# Side-chain swaps in an antibody Fv against an HTH cro/C1-type protein

Target, an HTH cro/C1-type domain-containing protein from unclassified Flavobacteriaceae (possibly one domain of it): MMSIHSRIEYIILQEKLSIAAFERQIGVGRNSLSTSLRKQSAISHEVITKIFEHFPRYSLDWILFGNKNPEDIEIEKLSAEIVSIIKQWRDLGAKNI

Starting Fv: VH: QVQLQQSGAELAKPGASVNLSCKASGYTFTYYFMHWVKQRPGQGLEWIGYINPFRGEASYNQQFKDKATLTADKSSSTAYMQLSRLTYEDSSVYYCARLNVNYKDEEYGMAVWGTGTTVTVSS VL: DVLMTQIPLSLPVSLGDQASISCRSSQNVDEDDLFNDLEWYLQKPGQSPKLLIYKASNRASGVPDRFSGSGSGTDFTLKISRVEAEDLGVYYCFQVSLDLSTFGSGTKLEIK

Co-folded model of the target and the binder:
């Protein structure tokens, strides 16, 4: 199973970018992601969010957890809808308490 | 085991087309680029191009742009190369090779090769 | 278009000799990028090519330590410290880059 670092490297390769160009596109500091990839150090929630915002074709579920399909947009869309529904149910339950 | 099974020898006439296949097993087909390489008898290696099986997109050496067409079928884990408008110069062994990308604890480069498919163009 | 020049085209040796093969690229190899690489391959007669070196200097799994790669930028060298009979064949350098990859012309390592 690929690590989150390898999944990020996969994205960079699929987009045909240098690491430096990728850093510039997602708006992170120079060499910050390069260093994290090389050392396999923790990838911050902020960096993961920026990757998804600039390359939304890649499923957030795949980036985070390595689930089956990098570009399973239908599953990602369903997951977002389920989260929204759960939030609505929670809000309704709180009002009825 | 990672394996690349190439299709059998092809005998064709000038002007015809042939379809070569490279069936991958033992790994996730869409995670790796598949490269194709030509070698004429007694000659060196020539890079033809690669197919990105995840996106279905190919990239070509300019010399082969009008000769080769690279495709991939995700459902069968098979890469294909069509050679068109064959000439005697196309008589060669054709290899497929999996490019290892930068995954931690993997080697870069083409570590896994098929055994090659011989194409003979003759009247 | 990238041009890869290998020198020499033929390298006759005696067993136990040191061998050195040069590869020059018309395009700079940026070894710090994911998609840029300089690799060495050996092809023995009747066989598929075999990866020897990646990232200019890293030996592939199972490659003896008598093989060493060096160089950067446009100039690269493969050395064999003590040639053995199993090392005979044709050596190729290979440059991978964004949208373009190229083999060198090849160097035949053969017995004097």
């Amino acid at each position: 199973m690929m690590s989150i670092h390898s999944r990020i490297e996969y994205i960079i390769l699929q987009e045909k970018l240098s690491i430096a160009a990728f850093e510039r596109q997602i708006g992170v500091g120079r060499n910050s992601l390069s260093t994290s990839l090389r050392k396999q150090s923790a990838i911050s929630h902020e960096v993961i969010t920026k990757i998804f915002e600039h390359f939304p074709r890649y499923s957030l579920d795949w980036i985070l957890f390595g689930n089956k399909n990098p570009e399973d947009i239908e599953i990602e869309k369903l997951s977002a809808e389920i989260v929204s529904i759960i939030k609505q149910w929670r809000d309704l339950g709180a009002k009825n308490i | 085991q990672v394996q690349l099974q190439q299709s059998g020898a092809e005998l064709a006439k000038p002007g015809a087309s042939v379809n070569l296949s490279c069936k991958a097993s033992g790994y996730t087909f869409t995670y790796y680029f598949m490269h194709w390489v030509k070698q004429r008898p007694g000659q060196g290696l020539e890079w033809i191009g690669y197919i990105n099986p995840f996106r279905g997109e190919a990239s070509y050496n300019q010399q082969f742009k009008d000769k080769a067409t690279l495709t991939a079928d995700k459902s069968s884990s098979t890469a294909y190369m069509q050679l068109s408008r064959l000439t005697y110069e196309d008589s060669s062994v054709y290899y497929c090779a999996r490019l290892n990308v930068n995954y931690k604890d993997e080697e870069y480069g083409m570590a896994v090769w098929g055994t090659g498919t011989t194409v003979t163009v003759s009247s | 278009d990238v041009l890869m020049t290998q020198i020499p085209l033929s390298l006759p040796v005696s067993l136990g000799d040191q061998a050195s093969i040069s590869c020059r690229s018309s395009q700079n190899v940026d070894e710090d990028d994911l998609f840029n690489d300089l690799e060495w391959y050996l092809q023995k007669p009747g066989q598929s090519p075999k990866l020897l070196i990646y990232k200019a200097s890293n030996r592939a799994s199972g490659v003896p330590d008598r093989f060493s790669g060096s160089g950067s930028g446009t100039d690269f060298t493969l050395k064999i410290s003590r040639v053995e009979a199993e090392d005979l064949g044709v050596y190729y350098c290979f440059q991978v880059s964004l949208d373009l990859s190229t083999f060198g012309s090849g160097t035949k390592l053969e017995i004097k």

The site spans the target's N-terminus, the helix carrying S6, E9, Y10, L13 and Q14, and the stretch from K16 to I19. Q40, W62, P70 and E71 lie nearby. Binder residues are labelled heavy-chain or light-chain and numbered sequentially along each chain; unlabelled residues are the target's.

All structures and binding effects here are computed, not measured. Each trial modifies the incumbent, the best design so far, and is compared with it.

## Trial 1: light-chain D to Q at position 33

Light-chain D33, in CDR-L1, has no steady target contact. With glutamine there, the design ranks far lower and is dropped. No reliable pose emerges, so contacts cannot explain the loss.

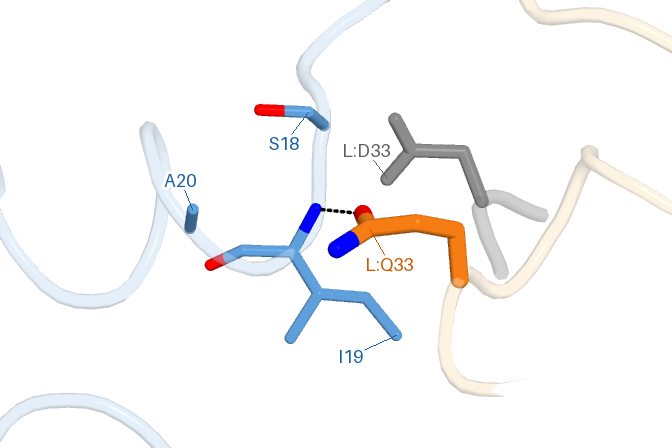
Light-chain D to Q at position 33 near target S18, I19 and A20, with the old side chain gray, the new one orange and target residues blue. The close-ups each come from a single predicted structure, whose polar contacts are dashed; a bond that most other predictions lack is treated as absent in the text.

## Trial 2: heavy-chain K to D at position 104

Heavy-chain K104, in CDR-H3, rests against Q40. The swap raises predicted affinity and becomes the incumbent. Aspartate packs against M2 and hydrogen-bonds to S6 and to the side chain and backbone of S3. A short carboxylate probably suits this helix start, where hydroxyls and backbone amides offer donors.

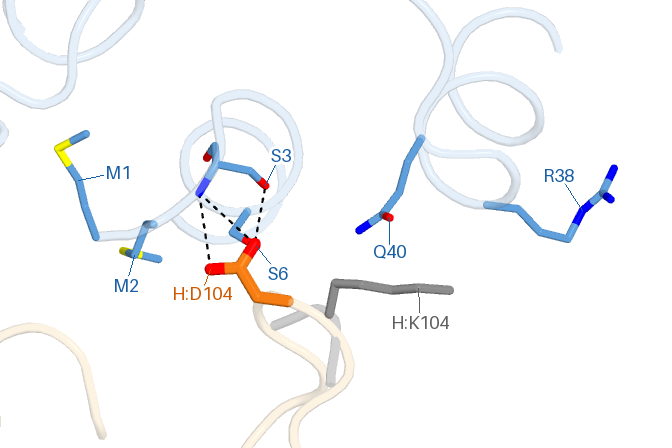
Heavy-chain K to D at position 104, with target M2, S3, S6 and Q40.

## Trial 3: heavy-chain N to F at position 102 and Y to I at position 103, light-chain L to F at position 34

Heavy-chain N102 only grazes E9, while heavy-chain Y103 covers M2, S6, Y10 and L13. Light-chain L34 lies against E9, I12, L13 and I19.

The combination ranks far higher, and all three swaps carry forward. Heavy-chain F102 takes over the tyrosine's patch and also covers E9. Heavy-chain I103 meets H5, E9 and Q40, with a backbone hydrogen bond to E9, and light-chain F34 keeps the leucine's partners. Fuller coverage of the helix may explain the gain, but no single swap can be credited.

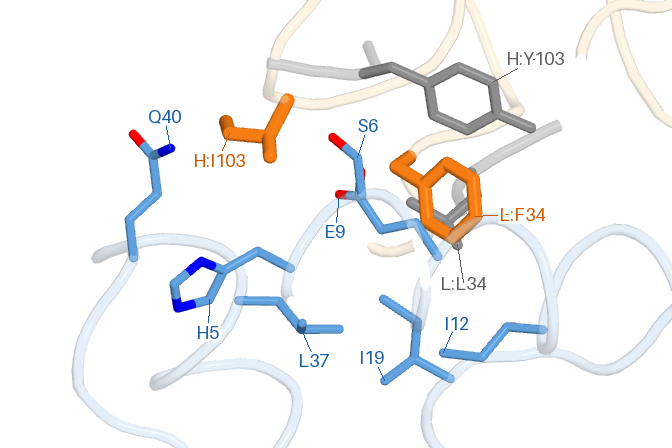
Heavy-chain Y to I at position 103 and light-chain L to F at position 34, with target H5, E9, I12, I19 and Q40.

## Trial 4: heavy-chain Y to I at position 31

Heavy-chain Y31, in CDR-H1, packs against M2, Y10, W62 and P70 and hydrogen-bonds to W62. Predicted affinity falls, so tyrosine stays. Isoleucine retains only M2 and Y10, apparently lacking the reach and the hydroxyl to engage the rest.

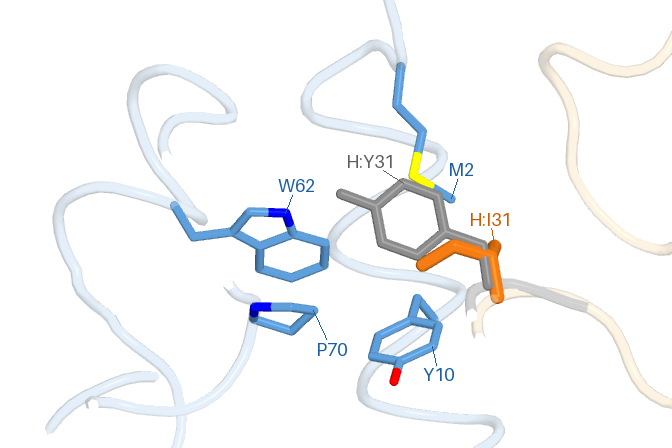
Heavy-chain Y to I at position 31, with target M2, Y10, W62 and P70.

## Trial 5: heavy-chain F to W at position 33 and I to L at position 103, light-chain D to L at position 33

Heavy-chain F33 touches L13, and heavy-chain I103 touches H5, E9 and Q40. Light-chain D33 now sits against S18 and hydrogen-bonds to the I19 backbone.

This set ranks far lower and is discarded. Heavy-chain W33 adds K16, heavy-chain L103 trades H5 and Q40 for L37, and light-chain L33 packs against I19 without the hydrogen bond. Losing the aspartate is a plausible cause, given trial 1, but the effects cannot be separated.

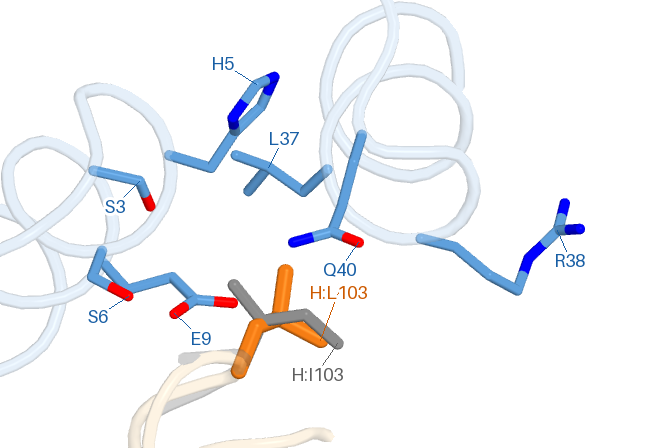
Heavy-chain I to L at position 103, with target H5, E9, L37 and Q40.

## Trial 6: heavy-chain F to E at position 54

Heavy-chain F54, in CDR-H2, leans on E71. The glutamate variant ranks higher and takes over as incumbent. It packs against Q14, yet brings a negative charge close to E71, and heavy-chain R55 loses a hydrogen bond to Q14. These contacts do not account for the gain.

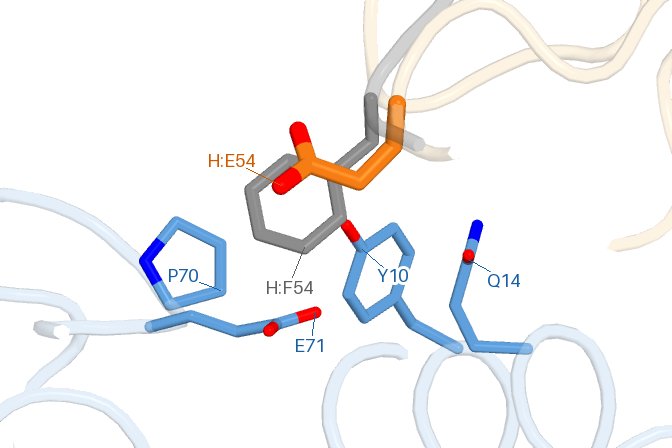
Heavy-chain F to E at position 54, with target Y10, Q14, P70 and E71.

## Trial 7: light-chain F to Y at position 35

Light-chain F35 lies on L13 and L17. Predicted affinity holds about level, and the incumbent stands. Tyrosine keeps L13 and replaces packing on L17 with hydrogen bonds to the L17 and S18 backbone, perhaps an even trade.

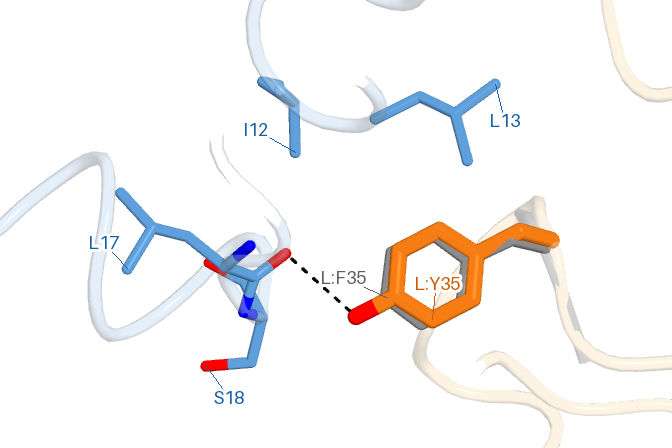
Light-chain F to Y at position 35, with target L13, L17 and S18.

## Trial 8: heavy-chain Y to S at position 50

Heavy-chain Y50, in CDR-H2, just brushes K16. The ranking hardly moves, and the swap is not kept. Serine makes no steady contact, and light-chain F34 and F35 slip off L13. The tyrosine seems to contribute little.

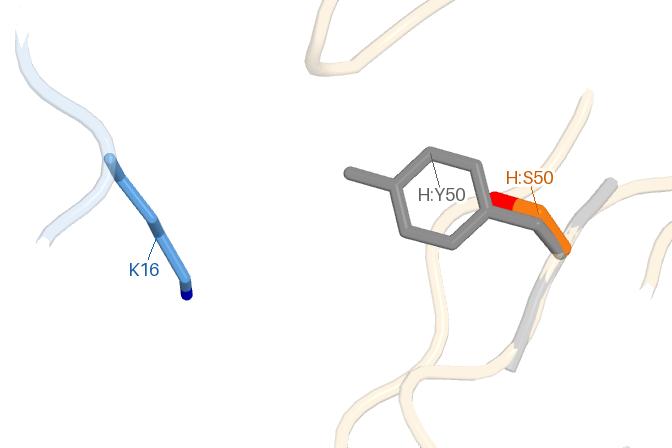
Heavy-chain Y to S at position 50, with target K16.

## Trial 9: heavy-chain Y to S at position 31

Heavy-chain Y31 spans M2, Y10 and P70 and hydrogen-bonds to W62. Predicted affinity falls sharply, leaving the incumbent in place. Serine scarcely reaches M2, the pose shifts, and light-chain F34 loses I12 and L13. Together with trial 4, this suggests that the tyrosine anchors the whole Fv.

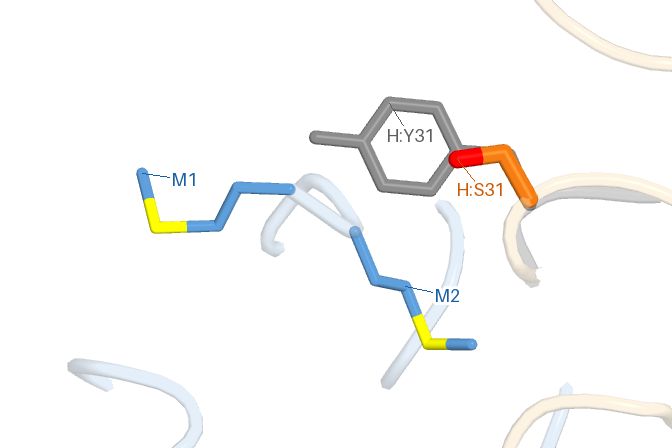
Heavy-chain Y to S at position 31 near target M1 and M2, with the old binder laid onto the new pose.

## Trial 10: heavy-chain D to E at position 104

Heavy-chain D104 packs against and hydrogen-bonds to S3 and S6. The longer acid ranks lower and is set aside. Glutamate still bonds to both serines, but the bond from its own backbone to S6 is missing, and heavy-chain F102 and I103 lose L13 and H5, respectively. The extra methylene probably displaces the loop.

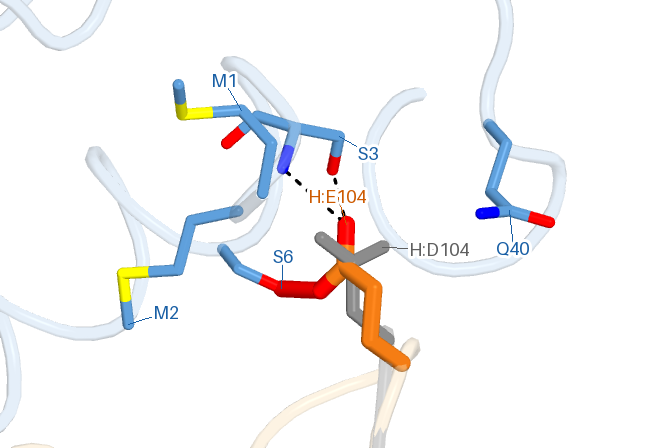
Heavy-chain D to E at position 104, with target M2, S3 and S6.

## Trial 11: heavy-chain F to R at position 33

Heavy-chain F33 contacts L13. Arginine leaves the ranking essentially unchanged and is not adopted. It also packs against L13, presumably through its aliphatic stem. Elsewhere, light-chain D99 gains a salt bridge to K16 while heavy-chain Y31 loses Y10, changes that may offset each other.

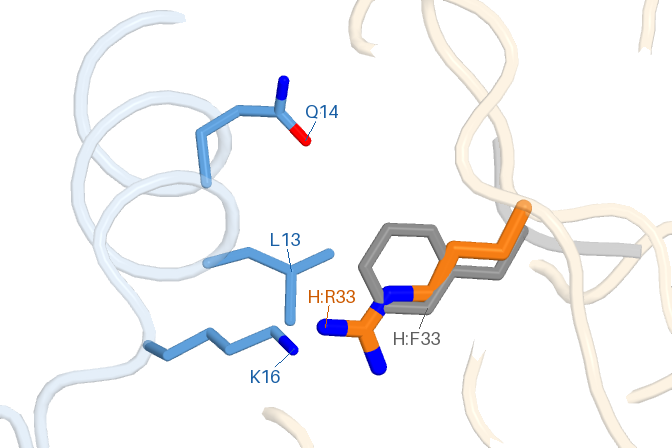
Heavy-chain F to R at position 33, with target L13, Q14 and K16.

## Trial 12: heavy-chain D to L at position 104

Heavy-chain D104 holds S3 and S6 through hydrogen bonds. With leucine, predicted affinity falls steeply, so aspartate remains. The new side chain touches only Q40. Though similar in size, it cannot accept hydrogen bonds, which likely explains the loss.

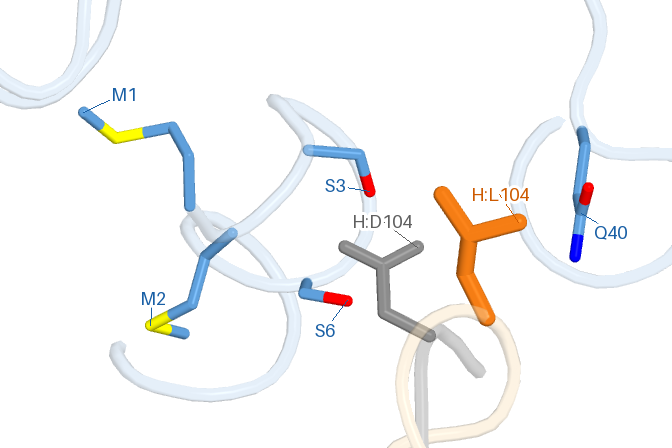
Heavy-chain D to L at position 104, with target S3, S6 and Q40.

## Trial 13: heavy-chain R to K at position 55 and D to S at position 104, light-chain D to E at position 32

Heavy-chain R55 forms salt bridges with E15 and E71 and a hydrogen bond to Y58, close to the like-charged R57. Heavy-chain D104 engages S3 and S6, and light-chain D32 skims I19 and S34.

The trio ranks lower, and none is kept. Heavy-chain K55 gives up the salt bridges and Y58 for Q14, heavy-chain S104 bonds only to S6, and light-chain E32 stays marginal. Either heavy-chain swap could be responsible, but none of the three is isolated.

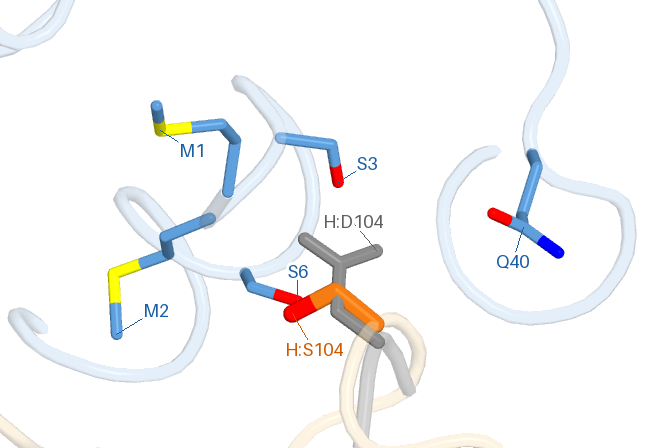
Heavy-chain D to S at position 104, with target S3 and S6.

## Trial 14: light-chain L to Y at position 98

Light-chain L98, in CDR-L3, sits against K16. The variant ranks about even, and leucine stays. Tyrosine adds packing and a hydrogen bond to the backbone at L17, but light-chain F35 loses L17 and light-chain D33 loses its bond to I19. Gains and losses may cancel.

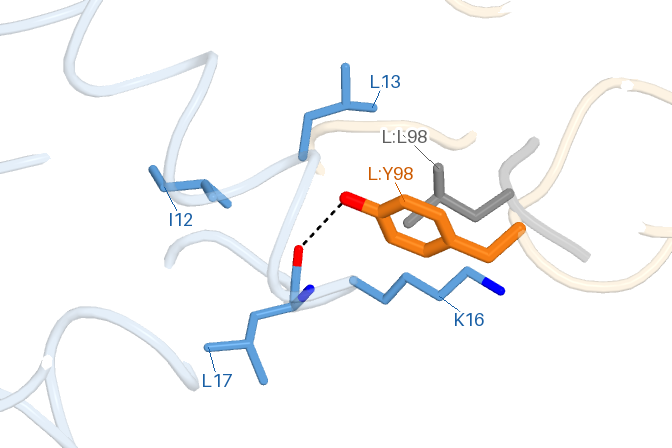
Light-chain L to Y at position 98, with target K16 and L17.

## Trial 15: heavy-chain F to L at position 33

The ring of heavy-chain F33 rests on L13. Predicted affinity is much the same, so the incumbent holds. Leucine preserves the contact, as arginine did, suggesting that a ring is unnecessary here.

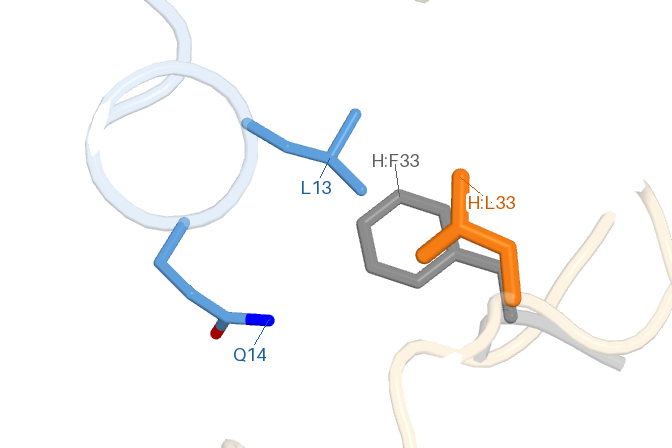
Heavy-chain F to L at position 33, with target L13 and Q14.

## Trial 16: heavy-chain F to R at position 102

Heavy-chain F102 covers M2, S6, E9, Y10 and L13. Arginine ranks lower and is dropped. It misses L13 and forms no salt bridge with E9. A flexible, charged chain probably fills this patch less well than a ring.

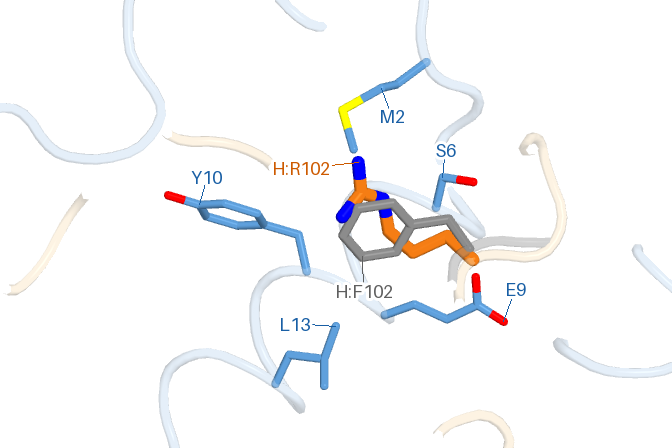
Heavy-chain F to R at position 102, with target M2, S6, E9, Y10 and L13.

## Trial 17: heavy-chain F to Y at position 102

Heavy-chain F102 lies along the helix from S6 to L13 and touches M2. Adding a hydroxyl makes little difference to the ranking, and phenylalanine is retained. Tyrosine keeps every partner without a new hydrogen bond, so the ring appears to do the work.

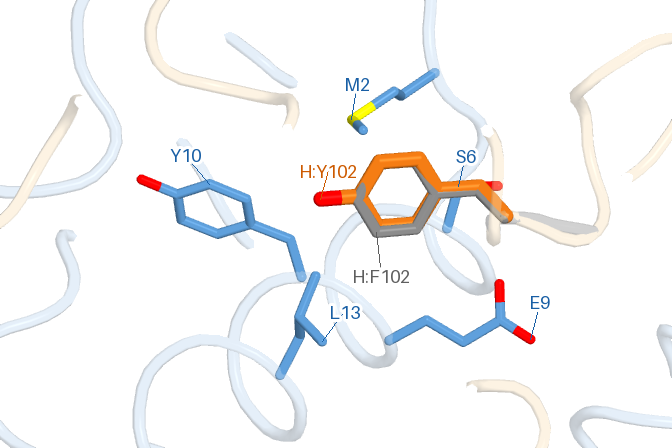
Heavy-chain F to Y at position 102, with target M2, S6, E9, Y10 and L13.

## Trial 18: heavy-chain F to L at position 102

Heavy-chain F102 reaches from M2, S6 and E9 across to Y10 and L13. Predicted affinity falls, and the swap is rejected. Leucine loses Y10 and L13, implying that hydrophobicity is insufficient without a ring's breadth.

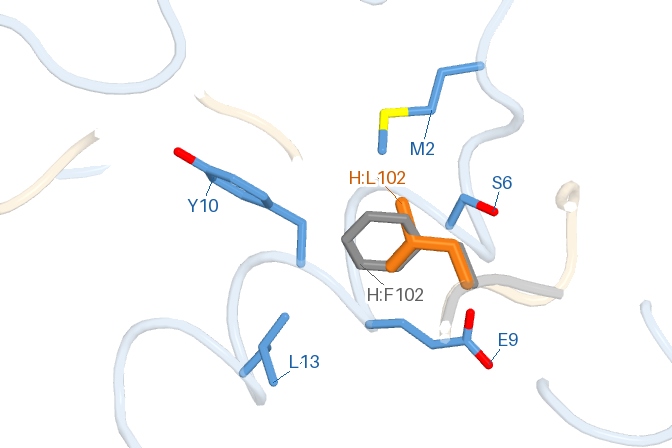
Heavy-chain F to L at position 102, with target M2, S6, E9, Y10 and L13.

## The resulting design

The best design comes from trial 6. It carries heavy-chain E54, F102, I103 and D104 with light-chain F34, ranks far higher than the start, and has a confidently predicted interface.

Final Fv: VH: QVQLQQSGAELAKPGASVNLSCKASGYTFTYYFMHWVKQRPGQGLEWIGYINPERGEASYNQQFKDKATLTADKSSSTAYMQLSRLTYEDSSVYYCARLNVFIDDEEYGMAVWGTGTTVTVSS VL: DVLMTQIPLSLPVSLGDQASISCRSSQNVDEDDFFNDLEWYLQKPGQSPKLLIYKASNRASGVPDRFSGSGSGTDFTLKISRVEAEDLGVYYCFQVSLDLSTFGSGTKLEIK

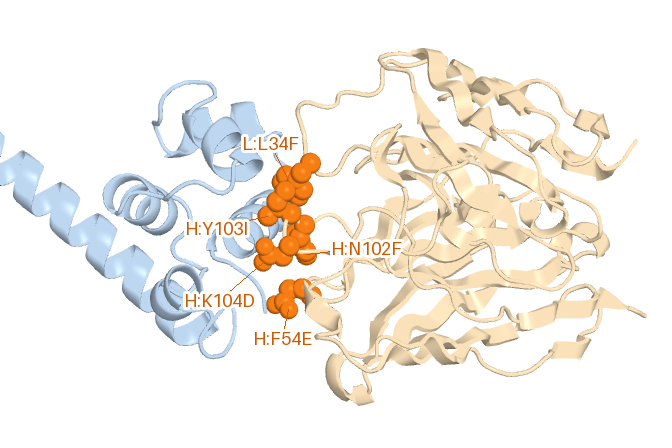
The whole final complex, target pale blue and binder pale orange, with side chains that differ from the start as orange spheres.

## What this target wants from a binder

The predictions favor three anchors in the heavy chain. Position 31 calls for tyrosine, spanning M2, Y10 and P70 and bonding to W62. Position 102 calls for an aromatic ring, F or Y, across the helix face. Position 104 calls for aspartate, short enough to fit closely against S3 and S6.

With less certainty, they favor keeping light-chain D33 beside S18 and I19, and heavy-chain R55 between E15 and E71. Heavy-chain I103 and light-chain F34 extend the packing but were introduced only as part of a group. Heavy-chain E54 is preferred over phenylalanine for unclear reasons.

Heavy-chain positions 33 and 50 and light-chain positions 35 and 98 tolerate the single swaps tried, and added hydrogen bonds to the L17 backbone bring no predicted gain. The predictions argue against shrinking heavy-chain Y31, putting leucine or arginine at heavy-chain 102, using a longer or nonpolar side chain at heavy-chain 104, and placing glutamine at light-chain 33.